Nanobody edits against a DUF503 domain-containing protein

The target is a DUF503 domain-containing protein from unclassified Candidatus Aminicenantes.

Target sequence: MVIGLLLLDLHLPYARSLKDKRRELNRIRDRVRKKFNAAYAELDFQETWQRSRIGIVTLNNQRSMVEAQLQAVLRDVEQSFNGETVVADLLYY

Starting nanobody, numbered sequentially along the chain: EVQLVESGGGLVQPGGSLRLSCAASGRISSSSFLAWFRQAPGQEREFVAGIDVGSGITLYADSVRGRFTNSRDNSKNTLYLQMNSLRAEDTAVYYCAALLDTIGFDLREVSSYDYWGQGTLVTVSS

Structure prediction before any mutation:
Amino acid sequence: MVIGLLLLDLHLPYARSLKDKRRELNRIRDRVRKKFNAAYAELDFQETWQRSRIGIVTLNNQRSMVEAQLQAVLRDVEQSFNGETVVADLLYY
Amino acid sequence: EVQLVESGGGLVQPGGSLRLSCAASGRISSSSFLAWFRQAPGQEREFVAGIDVGSGITLYADSVRGRFTNSRDNSKNTLYLQMNSLRAEDTAVYYCAALLDTIGFDLREVSSYDYWGQGTLVTVSS
């Protein structure tokens, strides 16, 4: 069994309120949950309009499936998110 | 066993660019993480950049993000570090390192890594 955790820092330069930020984060959350076998949470900067740290976690019996899933999530976020995505950390358990 | 050999170090002016290479001999698997560390005189080795072989996901130290690009040529078993917009504080010996299995390890910590190259000197000076 392998668990993978991907930490992403998201920068939202066009957000003008917490409502704008929540709308963008909800789009990411909904996409991740719909398209991938992964869990999502906002982990920090909840009070900041133009910044968020999110965590993506997945598990599988096969390590290669965990690696592929995290790569696919990162690509999807980078392509669909209207802002800058930075990989803050990567952890395997 | 794995051997790592760095090359491409040299003298470069501030604002310049340099590309480092790390040739790996031996078997690197999809479970592995390949990284660059650096050590300035009188300092401890610090993480610069790394790549997760299986996922292709890259990590960077904050001090180099946006200036350095880590990449890998899977067919040649070679890790690259493209360094742009170089500054005097980038002067250091640069080391290639390999962690064969990432499970349970902090990828940014020196003590996590199994194999090390001998280093290549980068000097940024006018």
């Amino acid at each position: 069994m392998v668990i993978g955790l991907l930490l992403l820092d998201l920068h939202l330069p066009y957000a003008r309120s917490l409502k704008d930020k929540r709308r963008e984060l909800n789009r990411i959350r909904d996409r991740v949950r719909k398209k991938f076998n992964a869990a999502y949470a906002e982990l920090d900067f909840q009070e900041t309009w133009q910044r968020s740290r999110i965590g993506i976690v997945t598990l599988n019996n096969q390590r290669s499936m965990v690696e592929a899933q995290l790569q696919a999530v990162l690509r999807d976020v980078e392509q669909s998110f209207n802002g800058e995505t930075v990989v803050a950390d990567l952890l395997y358990y | 066993e794995v051997q790592l050999v760095e090359s491409g170090g040299g003298l470069v002016q501030p604002g310049g660019s340099l590309r480092l290479s790390c040739a790996a001999s031996g078997r690197i698997s999809s479970s592995s993480f390949l990284a660059w560390f650096r050590q300035a005189p009188g300092q401890e080795r610090e993480f610069v950049a790394g790549i997760d072989v299986g996922s292709g996901i890259t990590l960077y130290a904050d001090s180099v993000r946006g200036r350095f690009t880590n990449s890998r040529d899977n067919s040649k078993n070679t890790l690259y570090l493209q360094m742009n917009s170089l500054r005097a504080e980038d002067t250091a010996v640069y080391y290639c390192a390999a962690l064969l299995d990432t499970i349970g390890f902090d990828l940014r910590e020196v003590s996590s890594y199994d194999y090390w190259g001998q280093g290549t000197l980068v000097t940024v000076s006018s």

All structures and binding outcomes here come from prediction rather than measurement.

1. With Asp101Gly and Thr102Asp in CDR3, the mutant ranks far worse than the starting design, which remains the template. In the template, binder Asp101 forms a salt bridge with target Arg63, and Thr102 hydrogen bonds to the same arginine. The mutant cannot be placed reliably on the target. Disturbing this polar cluster is a likely cause, though neither edit can be singled out.

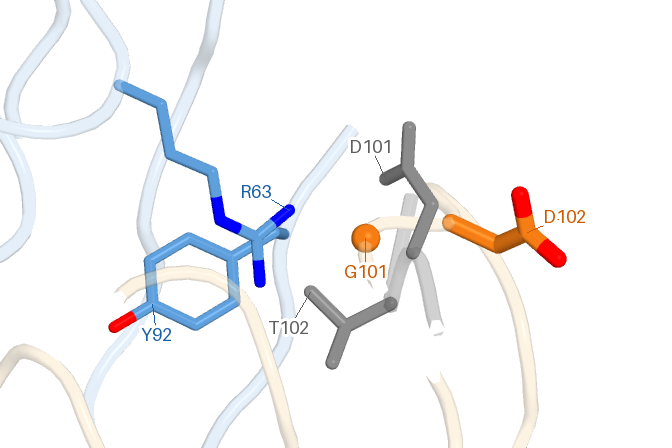
Asp101Gly and Thr102Asp near target Arg63 and Tyr92, with old side chains gray, new ones orange and target residues blue. These views use one predicted model apiece and draw its polar contacts as dashes; a bond that most other predictions lack is treated as absent in the text.

2. Combining Leu59Ile in CDR2 with Gly104Leu in CDR3 makes predicted affinity fall sharply. Leu59 lies against target Val87, Asp89 and Leu90, whereas isoleucine, which branches closer to the backbone, reaches only Asp89. Leu104 keeps the main-chain hydrogen bond to target Tyr92 and adds contact with Tyr93, but binder Arg108 loses its salt bridge to Asp89. Poorer nonpolar packing or the lost flexibility of glycine could be responsible.

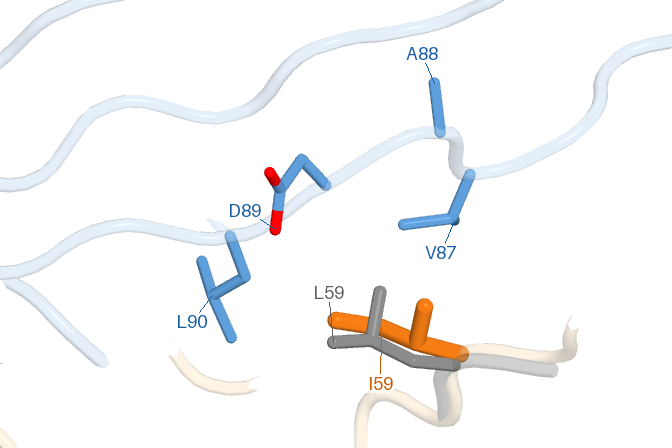
Leu59Ile beside target Val87, Ala88, Asp89 and Leu90.

3. The mutant carrying Ser31Asp in CDR1 and Asp101Asn in CDR3 ranks better and becomes the template. Asp31 preserves the serine's packing and backbone hydrogen bond with target Arg63 and adds a salt bridge, while Asn101 trades its salt bridge to that arginine for a hydrogen bond. The negative charge has in effect moved between loops. This arrangement appears to outweigh the closeness of Asp31 to acidic target Glu67, along with the loss of binder Leu59's contact with Leu90 and binder Arg108's bridge to Asp89.

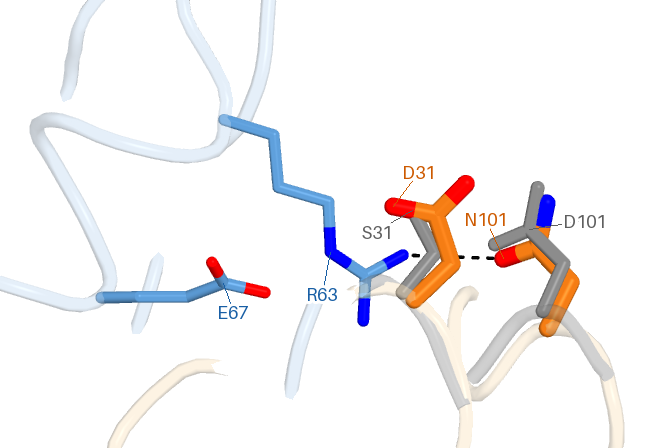
Ser31Asp and Asp101Asn with target Arg63 and Glu67.

4. Ser30Gly, in CDR1, leaves the ranking essentially unchanged, and the template is kept. Serine only grazes target Arg63 and Glu67, and glycine does the same. The serine hydroxyl seems to contribute little here.

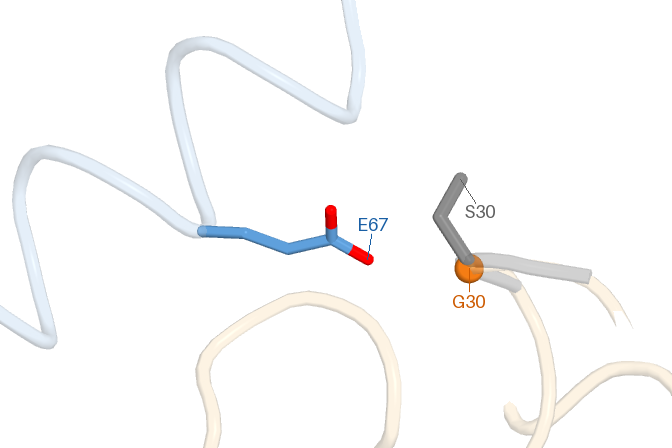
Ser30Gly near target Glu67.

5. Thr102His is expected to hurt binding. The threonine's hydrogen bond to target Arg63 gives way to one involving the backbone, and the histidine packs against target Leu90 and Tyr92 while hydrogen bonding to the Leu90 main chain. Binder Arg108 regains its bridge to Asp89, but binder Leu107 comes away from Leu90. The larger ring may be displacing interactions that are worth more than those it adds.

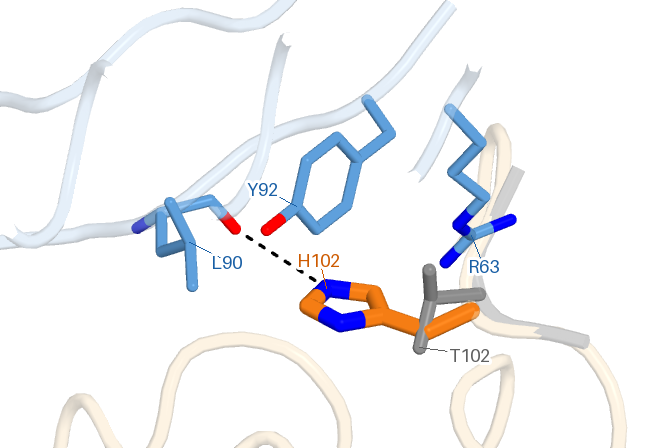
Thr102His among target Arg63, Leu90 and Tyr92.

6. When Leu59Phe is paired with Thr102Leu, the mutant ranks much lower. The template's Leu59 rests on target Val87 and Asp89, and its Thr102 hydrogen bonds to Arg63. Both replacements are bulkier, and leucine has no hydroxyl to offer the arginine. No dependable binding pose emerges, so these remain chemical arguments without new contacts to support them.

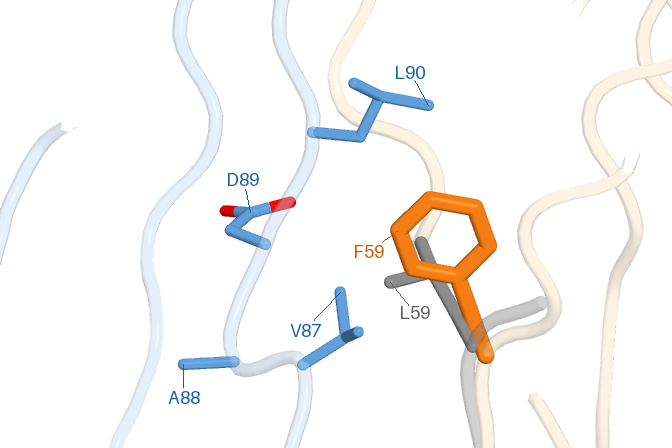
Leu59Phe, overlaid on the template's pose, with target Val87, Ala88, Asp89 and Leu90.

7. Asp31Glu together with Ser55Thr in CDR2 ranks worse. Glu31 still touches target Arg63 and holds the backbone hydrogen bond, but the salt bridge disappears, as does the close approach to Glu67. The longer side chain apparently puts its charge elsewhere. Thr55 retains serine's contact with target Glu67 and backbone hydrogen bond to Gln71, yet nearby binder Asp52 and Ile57 stop packing against Tyr92 and Leu70, respectively.

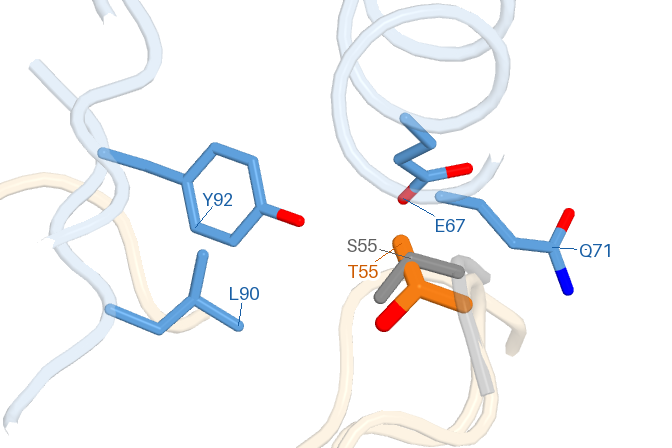
Ser55Thr with target Glu67, Gln71, Leu90 and Tyr92.

8. For Leu59Phe with Thr102Ser, predicted affinity falls. Phe59 keeps target Val87 but loses Asp89, and Ser102 preserves the hydrogen bond to Arg63. A new salt bridge from binder framework Arg65 to target Glu84 does not make up the difference. This mutant differs from mutant 6 only at position 102 and suffers less, suggesting that a small hydroxyl side chain suits that site better than leucine.

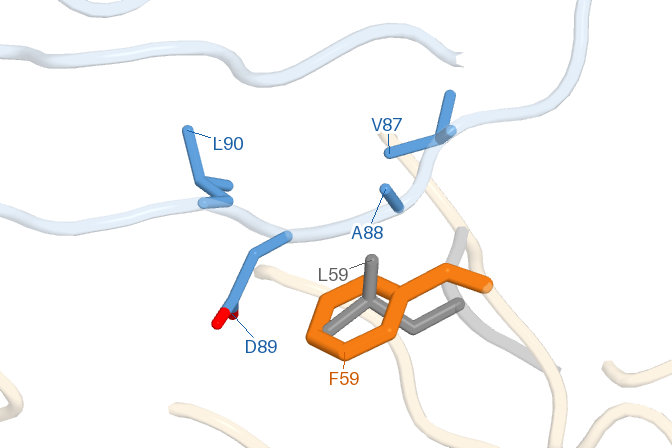
Leu59Phe beside target Val87, Ala88, Asp89 and Leu90.

9. The edits Ser55Thr and Ile103Met yield a mutant that ranks lower. In CDR3, the flexible methionine extends isoleucine's contact with target Tyr93 to include Val2 and Tyr92. Thr55 again keeps its own contacts, but binder Asp52 loses both its packing and its hydrogen bond with Tyr92, and binder Ile57 leaves Leu70. The packing losses echo mutant 7, hinting that threonine's extra methyl group shifts CDR2, although Ser55Thr is not tested alone.

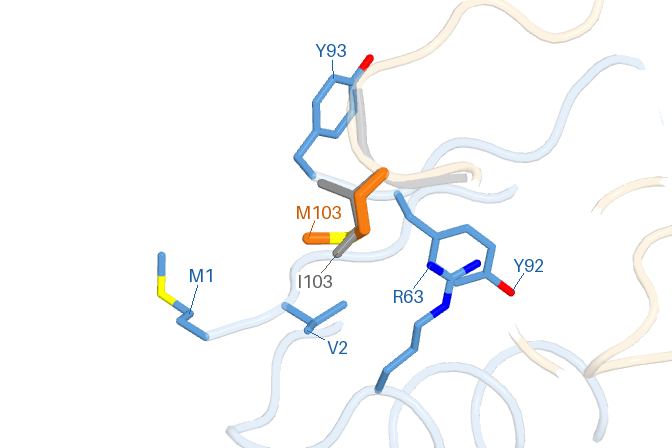
Ile103Met with target Met1, Val2, Arg63, Tyr92 and Tyr93.

10. Asn101Ile on its own ranks worse. The asparagine hydrogen bonds to target Arg63, whereas isoleucine makes no lasting contact with the target. Binder Asp52 picks up a salt bridge to the arginine, but this does not compensate. A polar residue probably suits the surroundings of this charged group better than a hydrocarbon side chain.

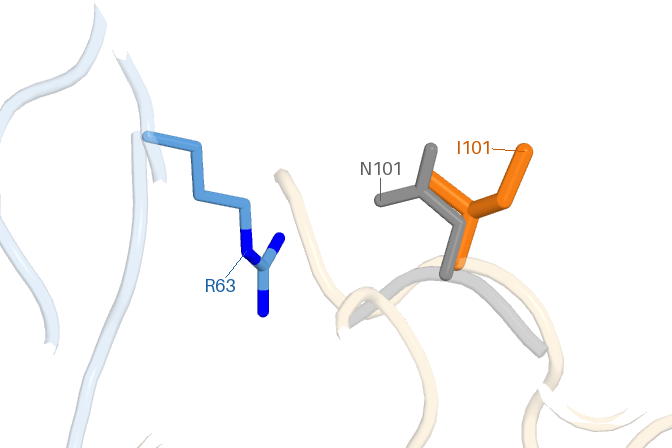
Asn101Ile near target Arg63.

11. With Ser30His in CDR1 and Phe105Lys in CDR3, predicted affinity rises, and both edits enter the template. Where serine scarcely reached the target, histidine packs against Arg63 and Glu67 and hydrogen bonds to the glutamate. Position 105 only brushes target Leu91, whether it holds phenylalanine or lysine. The new contacts point to His30 as the likelier contributor, but an effect of Lys105 cannot be excluded.

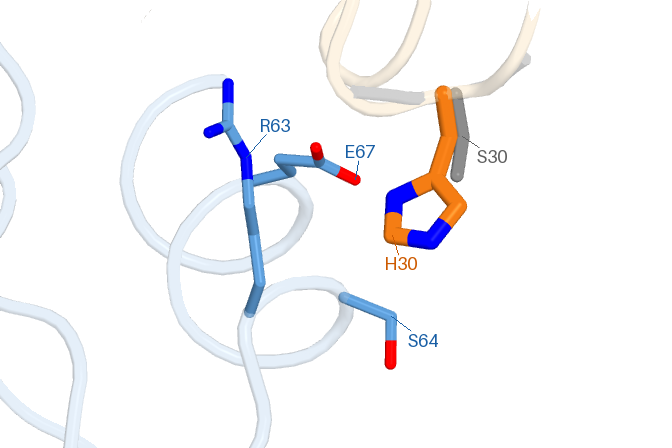
Ser30His with target Arg63, Ser64 and Glu67.

12. Gly54Met, in CDR2, ranks far lower. Glycine makes only glancing contact with target Glu67, while methionine lies against both Ser64 and Glu67. At the same time, binder His30 loses its packing against Arg63 and Glu67 and its hydrogen bond. The methionine may compete with the histidine for this stretch of target helix, or the loop may need a backbone shape that glycine allows.

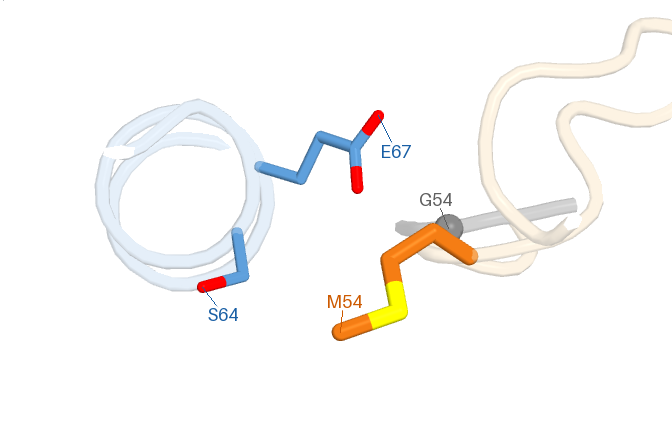
Gly54Met beside target Ser64 and Glu67.

13. His30Ser and Asp31Ser, which restore the starting CDR1, are expected to hurt binding. Ser30 falls back to marginal contact with target Arg63 and Glu67. Ser31 still touches Arg63, but without the salt bridge or the backbone hydrogen bond, and binder Ile57 loses contact with target Gln71. Because Asn101 and Lys105 remain in place, the result supports a joint contribution from His30 and Asp31.

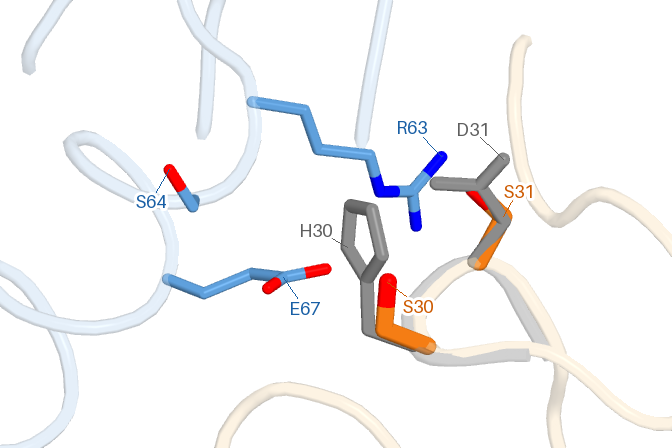
His30Ser and Asp31Ser with target Arg63, Ser64 and Glu67.

14. The charge reversal Asp106Arg in CDR3 ranks higher and is carried into the template. Neither side chain has a persistent contact with the target, so direct interactions do not explain the result. Elsewhere, binder Ile103 gains packing against target Val2, and binder Asp52 is no longer close to the like charge of Glu67. A change in how the loops sit is one possible reading.

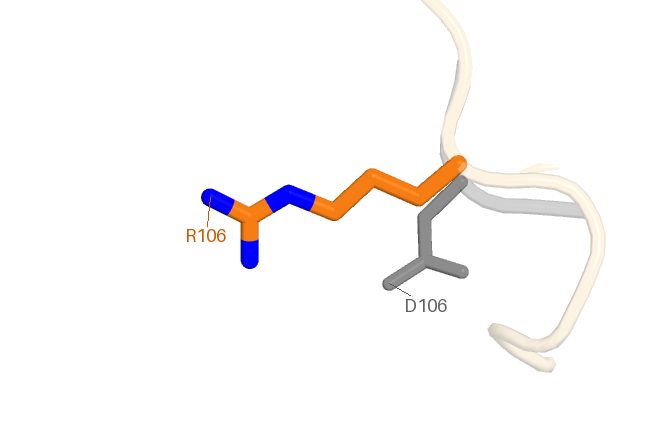
Asp106Arg, with no target residue near enough to be drawn.

15. Introducing His30Tyr and Thr102Ala gives a mutant that ranks worse. Tyrosine hardly touches target Arg63 and Glu67 and lacks histidine's hydrogen bond, so an aromatic ring alone seems insufficient. Alanine gives up the hydrogen bond to Arg63, although binder Asn101 now makes one. Binder Ile103 also loses target Val2 and Tyr92, and binder Asp52 moves back toward Glu67. Either edit could account for the decline.

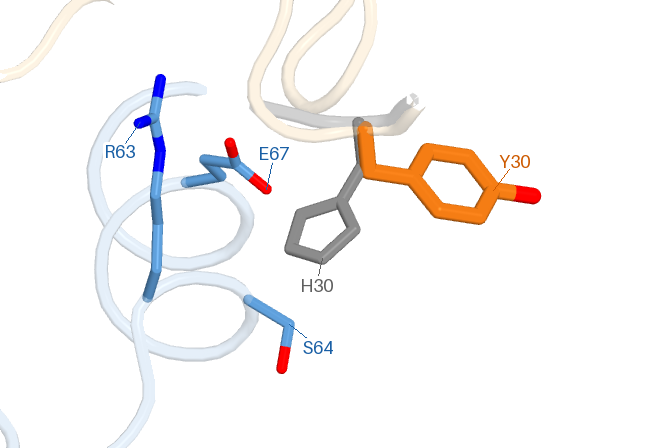
His30Tyr with target Arg63, Ser64 and Glu67.

16. After the single edit Ser55Gly, predicted affinity falls steeply. The backbone hydrogen bond to target Gln71 survives, but the packing against Glu67 goes with the side chain. Binder His30 also loses its hold on Glu67, and binder Asp52 comes near that negative charge. Serine thus seems to help organize the binder around the glutamate, a role that neither glycine nor, apparently, threonine fills as well.

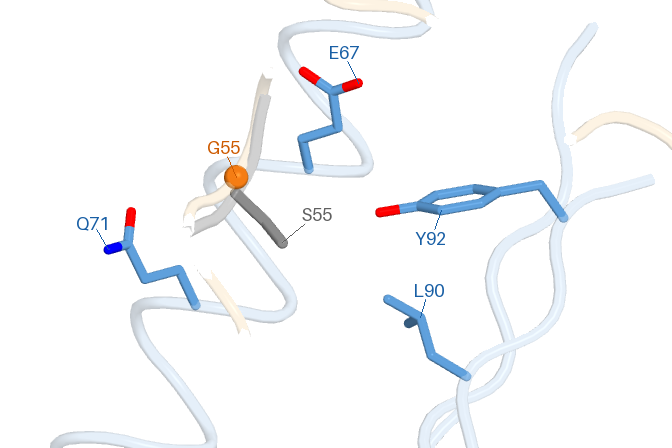
Ser55Gly with target Glu67, Gln71, Leu90 and Tyr92.

17. Asp52Lys, in CDR2, ranks far worse. The aspartate forms a salt bridge with target Arg63 and a hydrogen bond with Tyr92. Lysine loses both and pairs with Glu67 instead, while still packing against Leu90 and Tyr92. Binder Ser55 gains hydrogen bonds to Glu67 and binder Asn101 bonds to Arg63, but His30 is dislodged from both target residues. The new charge pair appears a poor exchange for the network it replaces.

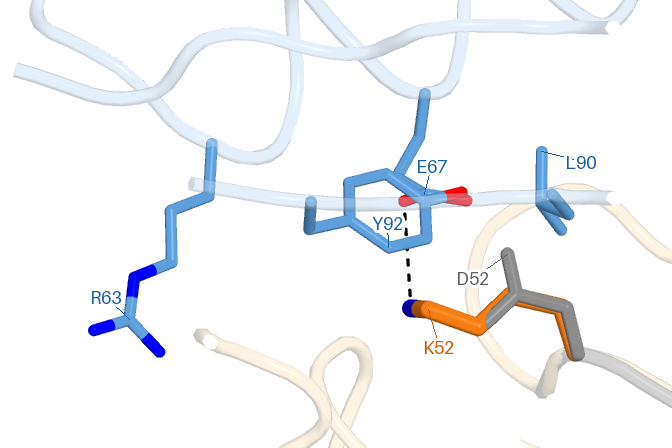
Asp52Lys among target Arg63, Glu67, Leu90 and Tyr92.

The best design overall is mutant 14, which carries Ser30His, Ser31Asp, Asp101Asn, Phe105Lys and Asp106Arg. It ranks far better than the starting nanobody, and its interface is predicted with confidence.

Final sequence: EVQLVESGGGLVQPGGSLRLSCAASGRISHDSFLAWFRQAPGQEREFVAGIDVGSGITLYADSVRGRFTNSRDNSKNTLYLQMNSLRAEDTAVYYCAALLNTIGKRLREVSSYDYWGQGTLVTVSS

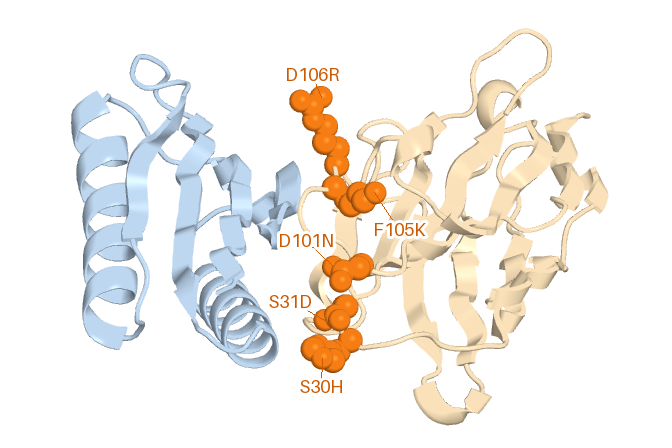
The final complex, with the target pale blue, the binder pale orange and side chains that differ from the start as orange spheres.

On the target's helix, the predictions favor a polar network around Arg63 and Glu67. Arg63 is served by aspartates at binder positions 31 and 52 and a small hydroxyl side chain, threonine, at 102. Glu67 is met by histidine at 30 and serine at 55, with glycine at 54 leaving room. Asparagine is preferred to isoleucine at 101, even though it has no steady contact in the final model.

The rest of the interface is largely nonpolar packing and backbone hydrogen bonding. Binder Ile57 spans target Leu70, Gln71, Leu74, Val87 and Leu90, Leu59 covers Val87 and Asp89, Leu107 meets Leu90, and Ile103 lies against Val2, Tyr92 and Tyr93. Binder Gly104 and Arg108 bond to the target's main chain at Tyr92 and Ala88. Lys105 and Arg106 belong to favored designs without a clear contact role.

The predictions argue against lysine at binder position 52, methionine at 54, glycine at 55 and bulky residues at 102. Less firmly, since these edits come only in pairs, they discourage threonine at 55 and replacements for Leu59. Above all, they disfavor gaining a new contact at the expense of the network around target Arg63 and Glu67.